Designing a nanobody against a HigA family antidote protein

The chemical problem at this site is how to cover greasy helical surface without burying the charges around it. The target is a HigA family addiction module antidote protein from Acidobacteriota, possibly a single domain of it. Its helices present aliphatic and aromatic side chains beside histidine and glutamate, while nearby loops add threonine, lysine and arginine.

Target sequence: MVMQEGNIQRRVRPTHPGAVLRHMLEELTTDERDQFATLTPKELAKRLGVPARAINELIHERRAMTADMAIRLSRVFKTTPDIWMNLQKAVDLWDAAQANKNQYAKLRPIAA

Starting nanobody: EVQLVESGGGLVQAGGSLRLSCVASGITSGLLFMAWYRQPPGNERDWVATIIGGFTKYADSVKGRFTVSRDNAKNTLYLQMNSLEPEDTATYYCWDMVDEIWGQGTLVTVSS

Computed backbone of the complex, before any changes:
Amino acid sequence: MVMQEGNIQRRVRPTHPGAVLRHMLEELTTDERDQFATLTPKELAKRLGVPARAINELIHERRAMTADMAIRLSRVFKTTPDIWMNLQKAVDLWDAAQANKNQYAKLRPIAA
Amino acid sequence: EVQLVESGGGLVQAGGSLRLSCVASGITSGLLFMAWYRQPPGNERDWVATIIGGFTKYADSVKGRFTVSRDNAKNTLYLQMNSLEPEDTATYYCWDMVDEIWGQGTLVTVSS
């Protein structure tokens, strides 16, 4: 059953929430006339009240999305925290399933 | 697998309203970075609107008449279309910009 649920069954890795954030920043800063044109990772970190390293590691997928970061991002981007956390959950389940496939395959349901 | 399914299209008189839905099945980018496109009969697909987090952008031809919204609990993106004109006749598609997945489309016909 584990390998048949949504993200676990996918043939490709789910998109990391950091990659989604990176794409959003790239799109928001494309138009120099846009009010968001200066929303660099450094400026975003400042608005979020976090170190710039936290954002740089996140957008390069070297750091997981945390509940704290999800809440901060939801305030700035007018989203809910759940949308960010669900992305992280999907990638975590996929990564575990790929890394430990043989080990999980040995597990059996509790017999009646 | 991951799918986007549009619905809500139909026949409507000029000046009328319709709300299109785009339901994501499976786990995608959390609908954070989505777009609506339309393809008029015999023409290429045209960009209609983009949603990036909680921010929206619209093509000039639909500004003030169309509104994009998202319901994360239902994994659904909406396009509210008001003051419809015959020129709005098209097949409407949602597009997941991160995962690069199109829906099947839903036909909107606006009669004069």

Numbering runs sequentially along each chain and follows no antibody scheme. All structures here, and every gain, loss or tie, are estimated by computation rather than measured. Each step mutates the incumbent, the best nanobody so far, and is compared with it.

Step 1. What does Leu32Gln/Phe33Gly do in CDR1? Leu32 rests on target Val20, Thr79, Ile83 and Trp84, and Phe33 on target His23 and Glu27. Prediction: The pair is expected to reduce affinity. No reliable binding pose emerges. Making one hydrophobic side chain polar and deleting its neighbor probably removes too much nonpolar contact, though their effects cannot be separated.

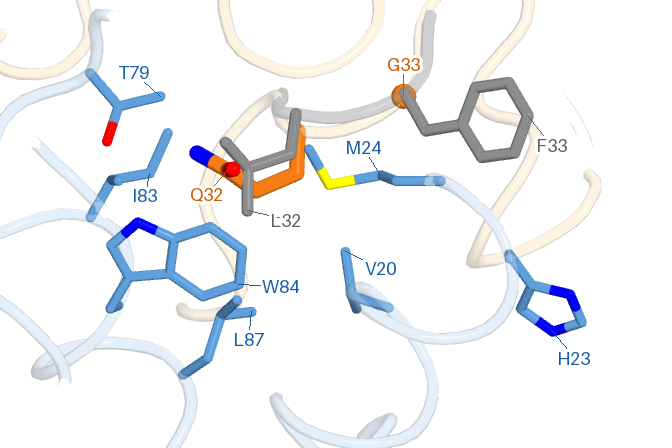
Leu32Gln/Phe33Gly laid onto the earlier pose near target Val20, His23, Ile83 and Trp84, with old side chains gray, new ones orange and target residues blue. Here and below, any dashes link polar atoms that lie close in one sampled model; the text goes by what most predictions agree on, which may be fewer bonds.

Step 2. How does Gly54Phe fare in CDR2? Gly54 forms a backbone-to-backbone hydrogen bond with target Phe77. Prediction: The variant comes out level, so the incumbent stays. The nanobody shifts, the new ring lies against target Lys78, and nanobody Val98 reaches target Leu87. The added packing may just offset the hydrogen bond, which is no longer seen.

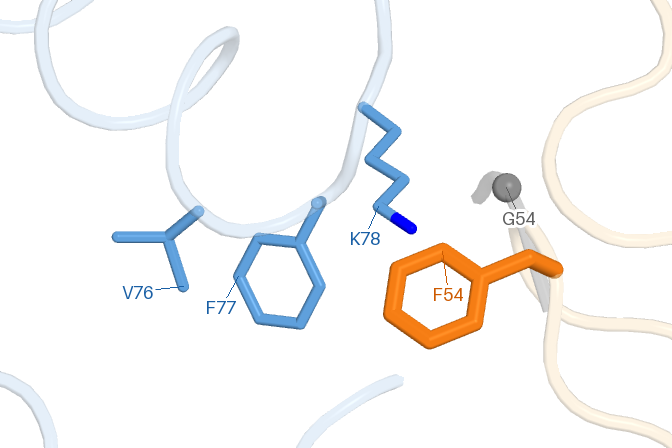
Gly54Phe beside target Val76, Phe77 and Lys78.

Step 3. What follows from Ile52Met/Phe55Ile in CDR2? Ile52 contacts target Met24, Glu27 and Leu28, while Phe55 meets target Phe36, Phe77 and Lys78. Prediction: These mutations are predicted to stabilize the complex, and both are carried forward. Met52 keeps the same partners, Ile55 touches only Phe77, and nanobody Lys57 gains a salt bridge to target Asp31. A flexible methionine and a smaller neighbor may settle more easily against the helices, but neither is tested alone.

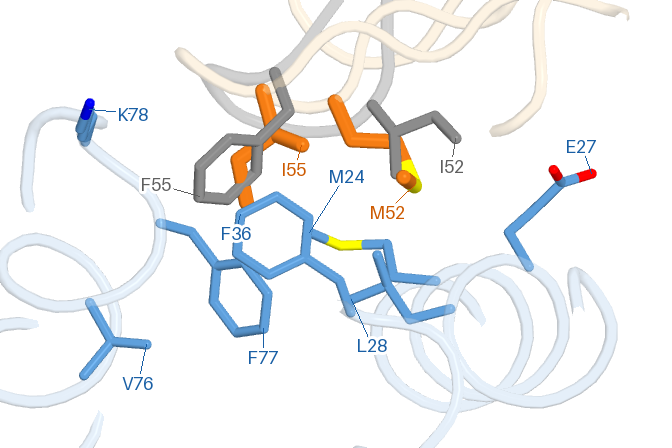
Ile52Met/Phe55Ile with target Met24, Glu27, Leu28, Phe36 and Phe77.

Step 4. What is the effect of Gly53Lys? This CDR2 glycine only grazes target Phe77, Lys78 and Thr79. Prediction: The variant falls far behind in the prediction. The complex has no dependable pose. The loop may need glycine's small size or backbone freedom here, and a positive charge near target Lys78 could add to the cost.

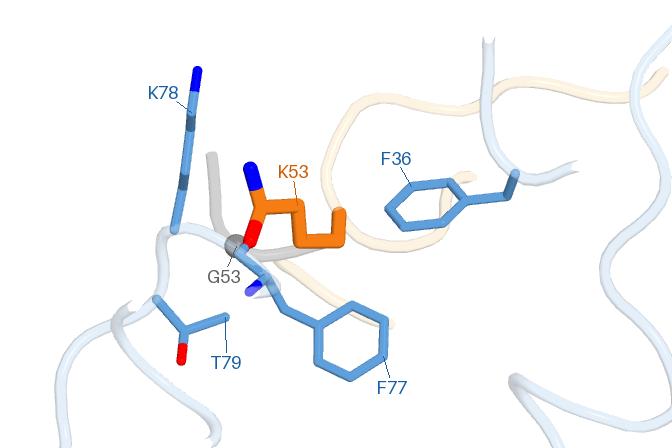
Gly53Lys near target Phe36, Phe77, Lys78 and Thr79.

Step 5. What does Met97Tyr change in CDR3? Met97 leans on target His23. Prediction: Affinity is expected to stay about the same, and Met97 is retained. Tyr97 touches target His23 and Met24. Nanobody Tyr37 and Trp47 pick up target Glu27, while Met52 trades Glu27 for Phe77 and Lys57 loses its salt bridge to target Asp31. The gains and losses appear to cancel.

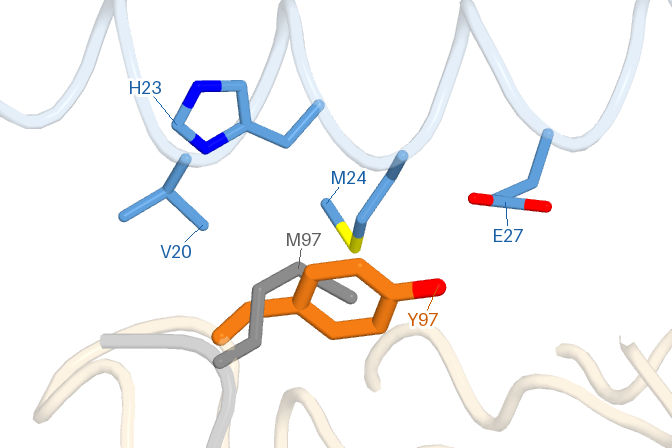
Met97Tyr with target Val20, His23, Met24 and Glu27.

Step 6. How does the complex respond to Gly54Ala? In the incumbent, Gly54 hydrogen bonds to the backbones of target Phe77 and Lys78. Prediction: The mutation is predicted to destabilize the complex. Ala54 keeps the bond to Phe77 but only packs against Lys78. A methyl group may disturb the backbone pairing without supplying the compensating surface that phenylalanine offered in step 2.

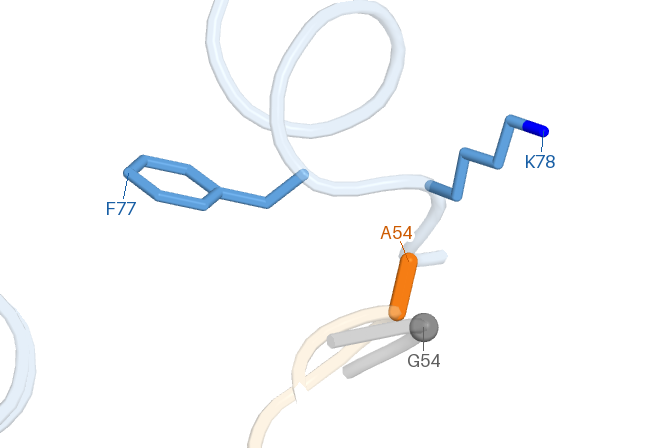
Gly54Ala beside target Phe77 and Lys78.

Step 7. What happens with Phe33Lys? In the incumbent's pose, this CDR1 ring sits against target Val20, Met24 and Trp84. Prediction: A large reduction in affinity is expected. No trustworthy pose is found. Lysine would have to shed water from its charged tip to occupy this nonpolar patch, a likely reason for the loss.

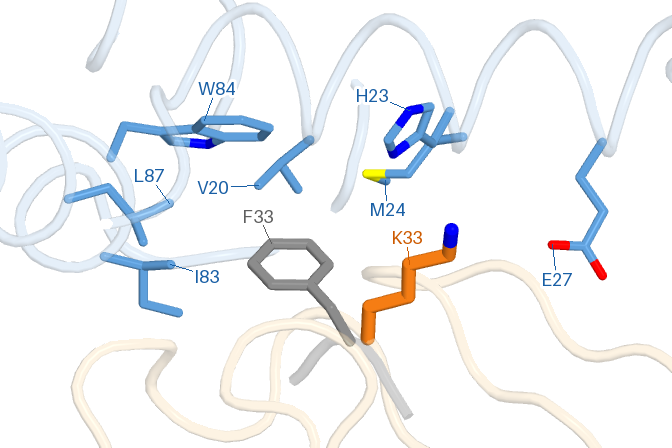
Phe33Lys among target Val20, His23, Met24, Glu27 and Trp84.

Step 8. Where does Gly53Leu leave the design? Gly53 still lies at the edge of contact with target Phe77, Lys78 and Thr79. Prediction: It comes out behind the incumbent. Once more the pose is unresolved. Leucine is uncharged, so size or backbone geometry explains both mutations at this position better than charge does.

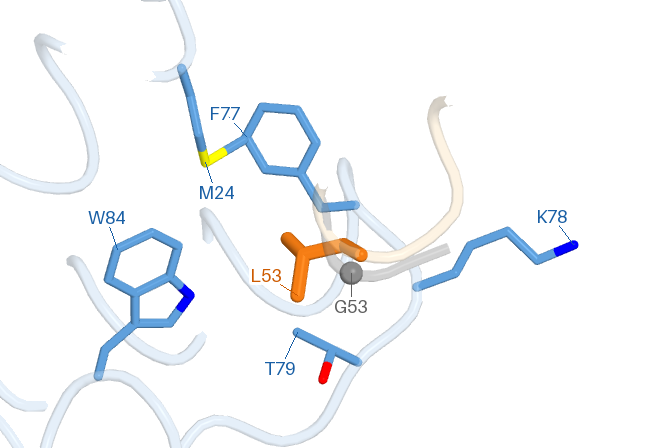
Gly53Leu near target Met24, Phe77, Lys78, Thr79 and Trp84.

Step 9. What comes of Asp99Gly/Glu100Leu in CDR3? Asp99 forms a salt bridge with target Arg10, and Glu100 brushes target His23. Prediction: Together they are expected to reduce affinity. The pose moves, Gly99 has no lasting contact, and Leu100 settles on target Thr15 and His23. The new packing may not repay the lost ion pair, although the two mutations are not tested separately.

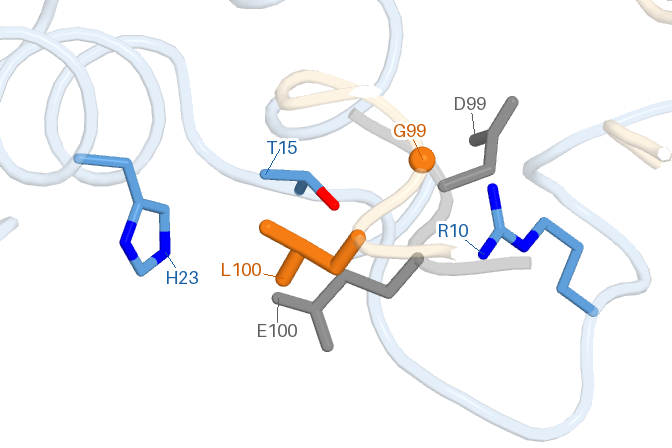
Asp99Gly/Glu100Leu with target Arg10, Thr15 and His23.

Step 10. How does Phe33Tyr/Gly54Tyr compare? Phe33 covers target Val20, Met24 and Trp84, and Gly54 pairs with the backbones of target Phe77 and Lys78. Prediction: The two designs come out roughly even, and the incumbent stands. In a shifted pose, Tyr33 meets target His23 and Met24, and Tyr54 packs against Phe77 and Lys78. Nanobody Leu32 gains target Met24, and Ile55 gains target Leu28 and Phe36. As in step 2, extra packing seems to balance lost backbone bonding.

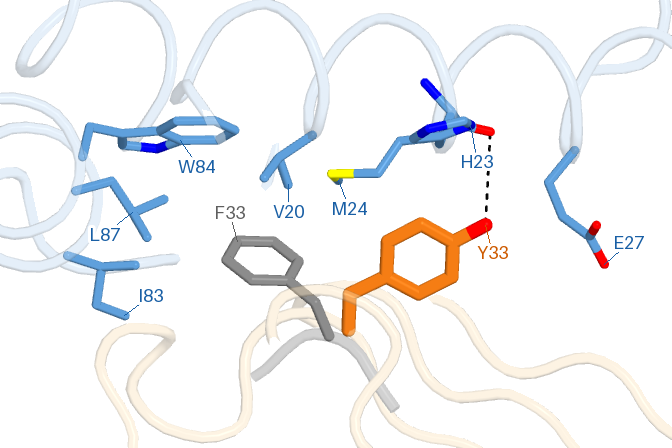
Phe33Tyr with target Val20, His23, Met24 and Trp84.

Step 11. What does Leu32Phe do? In the incumbent, this CDR1 leucine packs only against target Ile83. Prediction: The mutation is expected to enhance affinity, and the variant becomes the incumbent. Phe32 spans target Thr79, Thr80 and Ile83. Nanobody Phe33 gains target Thr79, and Ile55 gains target Leu28. The broader coverage apparently outweighs losing Gly54's bond to target Lys78 and Lys57's salt bridge to target Asp31.

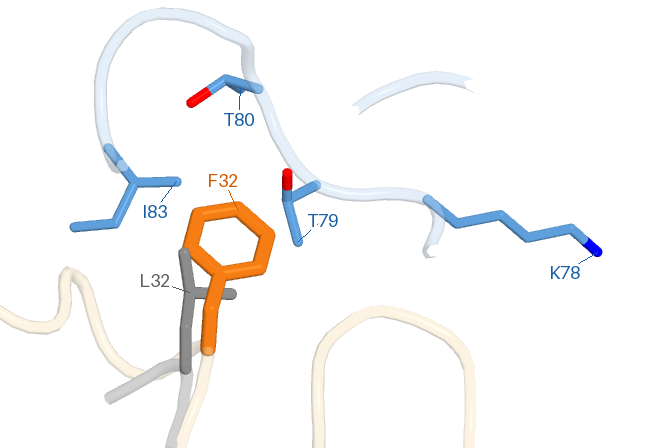
Leu32Phe against target Lys78, Thr79, Thr80 and Ile83.

Step 12. What results from Phe32Leu/Phe33Leu? Phe32 lies on target Thr79, Thr80 and Ile83, and Phe33 on target Val20, Met24, Thr79, Ile83 and Trp84. Prediction: The pair comes out ahead and is carried forward. The nanobody repositions, with Leu32 on target Val20, Met24, Ile83 and Trp84, and Leu33 on target His23 and Met24. Nanobody Thr28 gains hydrogen bonding to target Thr15, Trp47 reaches target Arg33, and Met52 reaches target Phe36, while Ile55, Lys57 and Val98 give up contacts. This design differs from that of step 3 only by Phe33Leu, which suggests that a smaller residue 33 lets Leu32 occupy the hydrophobic patch.

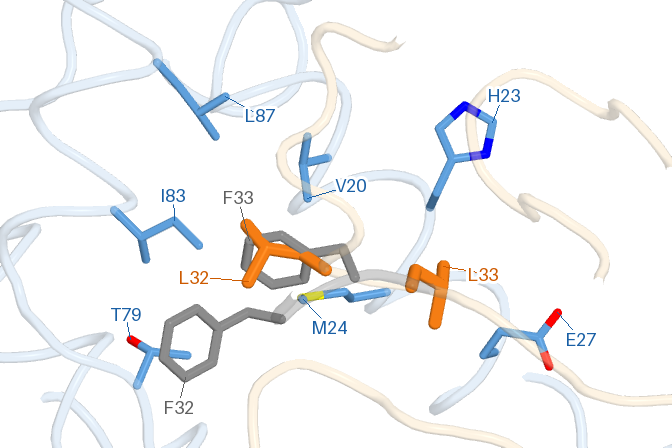
Phe32Leu/Phe33Leu with target Val20, His23, Met24, Thr79 and Ile83.

Step 13. How does Leu33Glu fare? Leu33 rests against target His23 and Met24. Prediction: The mutation is predicted to destabilize the complex severely. Glu33 hydrogen bonds to His23 and packs against target Val20, His23 and Met24, but nanobody Thr28, Trp47 and Met52 lose their links to target Thr15, Arg33 and Phe77, respectively. A hydrogen bond probably cannot pay for burying a carboxylate. With lysine also losing in step 7, charge of either sign seems unwelcome.

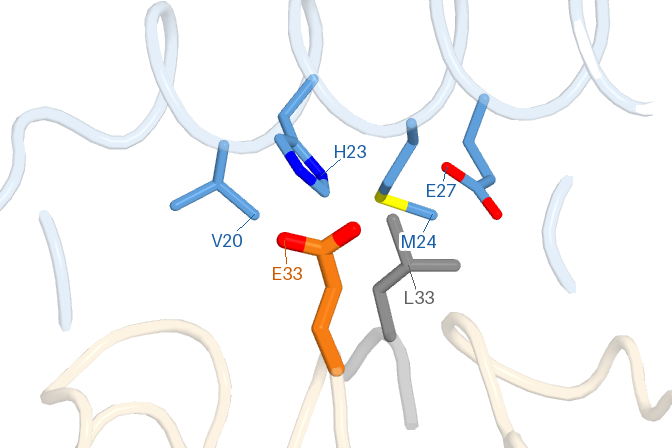
Leu33Glu beside target Val20, His23, Met24 and Glu27.

Step 14. What is the effect of Ser29Glu/Tyr58Val? Ser29 in CDR1 contacts target Thr15, and Tyr58 in CDR2 skims target Gln35. Prediction: Affinity is expected to drop. Glu29 only grazes target Thr15 and Leu87, and Val58 makes no persistent contact. Nanobody Thr50 gains a hydrogen bond to Gln35, but Thr28 loses one to Thr15. A disturbed CDR1 may be responsible, though Tyr58Val could contribute.

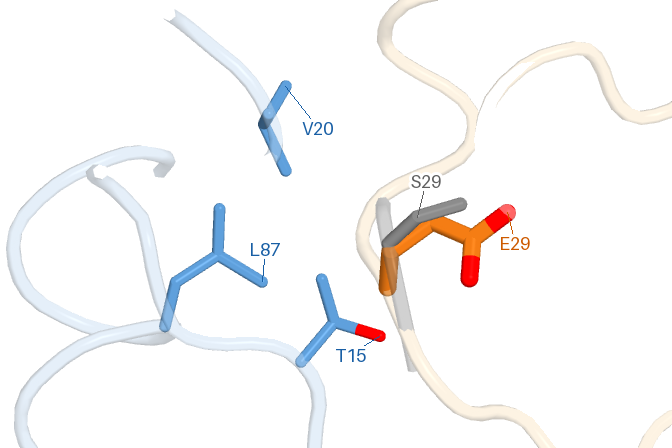
Ser29Glu near target Thr15, Val20 and Leu87.

Step 15. What does Gly53Leu do in the present incumbent? Gly53 now lightly touches target Met24, Phe77, Lys78 and Thr79. Prediction: The variant comes out far behind. Leu53 reaches target Met24, Thr79 and Trp84, but the pose shifts. Nanobody Leu32 loses Trp84, and Met52 loses target Phe36 and Phe77. The added side chain seems to displace its neighbors from surface they already cover.

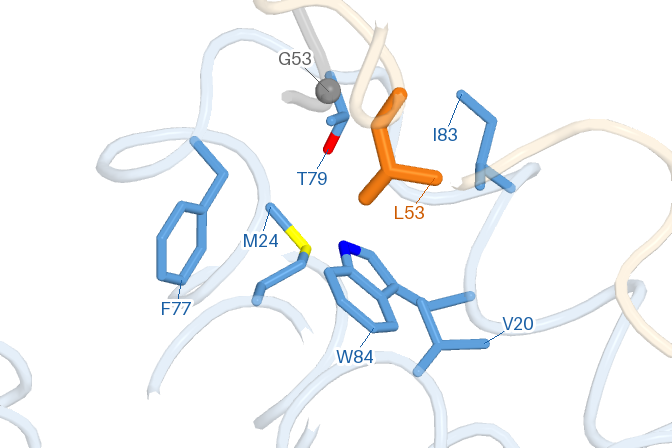
Gly53Leu among target Met24, Phe77, Thr79 and Trp84.

Step 16. What follows from Gly53Gln/Ile55Thr? Gly53 has the same faint contacts, and Ile55 lies against target Phe77 and Lys78. Prediction: A sharp reduction in affinity is expected. No convincing pose forms. This fits the other replacements of Gly53, although a smaller, more polar residue 55 may add its own penalty.

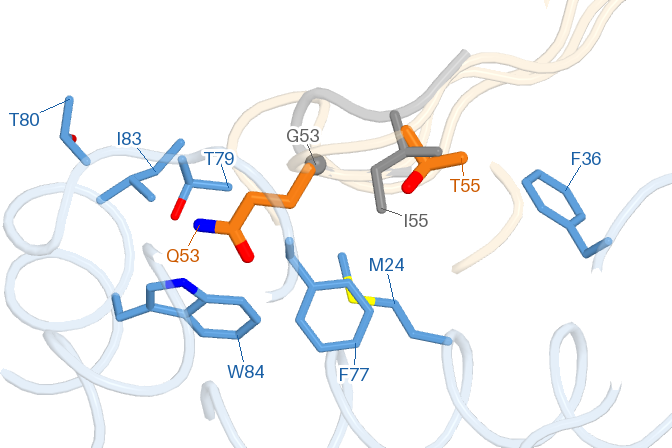
Gly53Gln/Ile55Thr laid onto the earlier pose near target Met24, Phe36, Phe77 and Thr79.

Step 17. What happens with Thr28Lys/Ser29Gly in CDR1? Thr28 packs against target Pro14 and hydrogen bonds to target Thr15, including its backbone, while Ser29 also touches Thr15. Prediction: The pair is predicted to destabilize the complex. Lys28 contacts Thr15 without hydrogen bonding, and Gly29 merely brushes target Thr15, Val20 and Leu87. Short hydroxyl-bearing side chains probably fit this target loop better than either replacement.

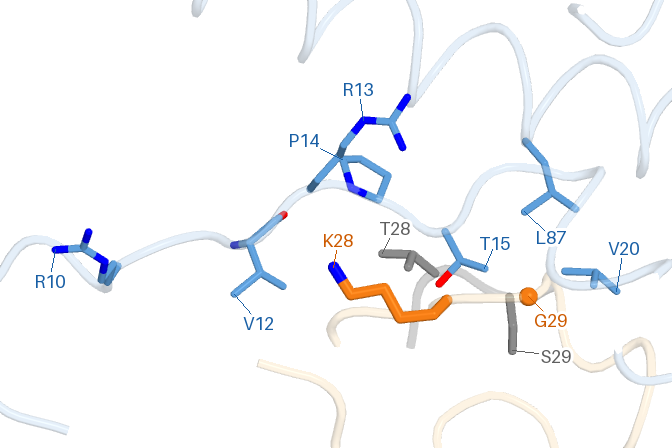
Thr28Lys/Ser29Gly with target Pro14, Thr15, Val20 and Leu87.

Step 18. How does Ser29Met/Leu32Met compare? Ser29 sits by target Thr15, and Leu32 covers target Val20, Met24, Ile83 and Trp84. Prediction: The variant trails by a wide margin in the prediction. Met29 turns to target Leu87, and Met32 keeps leucine's partners while adding target Thr79. Nanobody Thr28 loses a hydrogen bond to Thr15. That loss and the flexibility of two methionines may matter, but the contacts alone do not explain so large a fall.

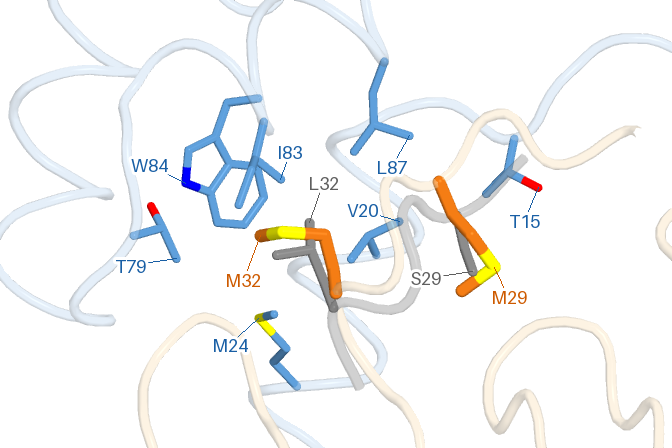
Ser29Met/Leu32Met among target Thr15, Val20, Met24, Ile83, Trp84 and Leu87.

Step 19. What does Gly26Trp/Val98Tyr change? Gly26 in CDR1 just reaches target Arg10, and Val98 in CDR3 packs against target Val20 and His23. Prediction: These mutations are expected to reduce affinity greatly. Trp26 meets target Met3, Asn7 and Arg10, and Tyr98 adds target Thr15 and Ala19. However, nanobody Thr28 loses a hydrogen bond to Thr15, and Met52 loses target Phe36 and Phe77. One or both rings may prop the nanobody away from its established contacts.

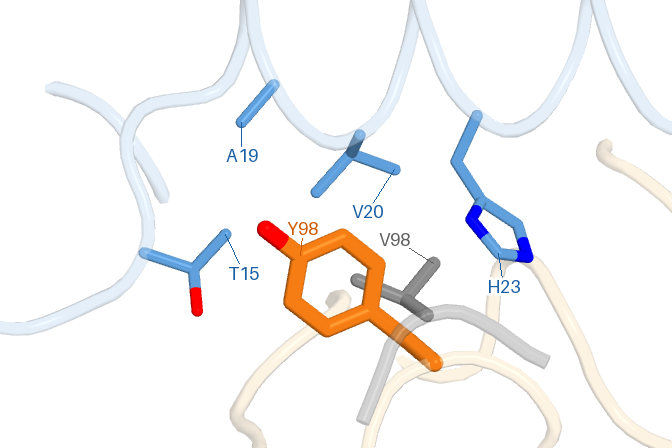
Val98Tyr beside target Thr15, Ala19, Val20 and His23.

The best design overall is the incumbent from step 12, which differs from the start by Phe33Leu/Ile52Met/Phe55Ile. It comes out far ahead of the starting nanobody in the prediction, and its interface is modelled with confidence.

Final nanobody: EVQLVESGGGLVQAGGSLRLSCVASGITSGLLLMAWYRQPPGNERDWVATIMGGITKYADSVKGRFTVSRDNAKNTLYLQMNSLEPEDTATYYCWDMVDEIWGQGTLVTVSS

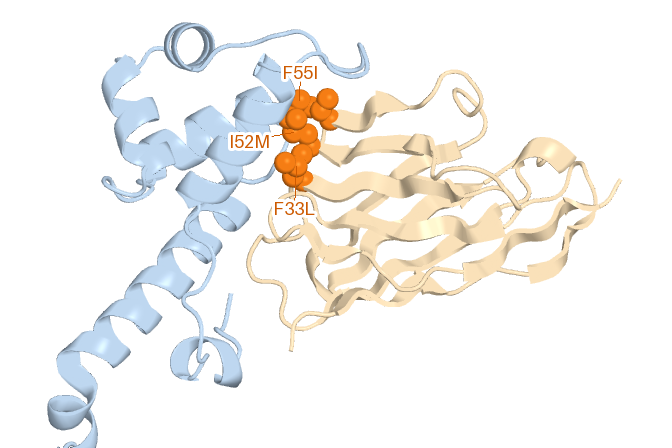
The whole final complex, with the target pale blue, the nanobody pale orange and side chains that differ from the start as orange spheres.

For this target, the predictions favor a hydrophobic center made of moderately sized side chains. Nanobody Leu32 covers target Val20, Met24, Ile83 and Trp84, while Leu33 and Val98 flank target His23. Phenylalanine at 32 helps when residue 33 is also phenylalanine, but two leucines do better. In CDR2, Met52 spreads from target Met24 to Phe36 and Phe77, with Ile55 alongside.

Around that center, the predictions favor glycine at nanobody position 53, and Gly54 pairing with the backbones of target Phe77 and Lys78. Aromatic rings at 54 only break even. Small polar residues at 28 and 29 appear to suit target Thr15, although they are tested only in paired mutations. The features to avoid are charge at 33, the added bulk of a side chain at 53, alanine at 54, and larger residues that win new contacts at the expense of those made by Thr28 and Met52.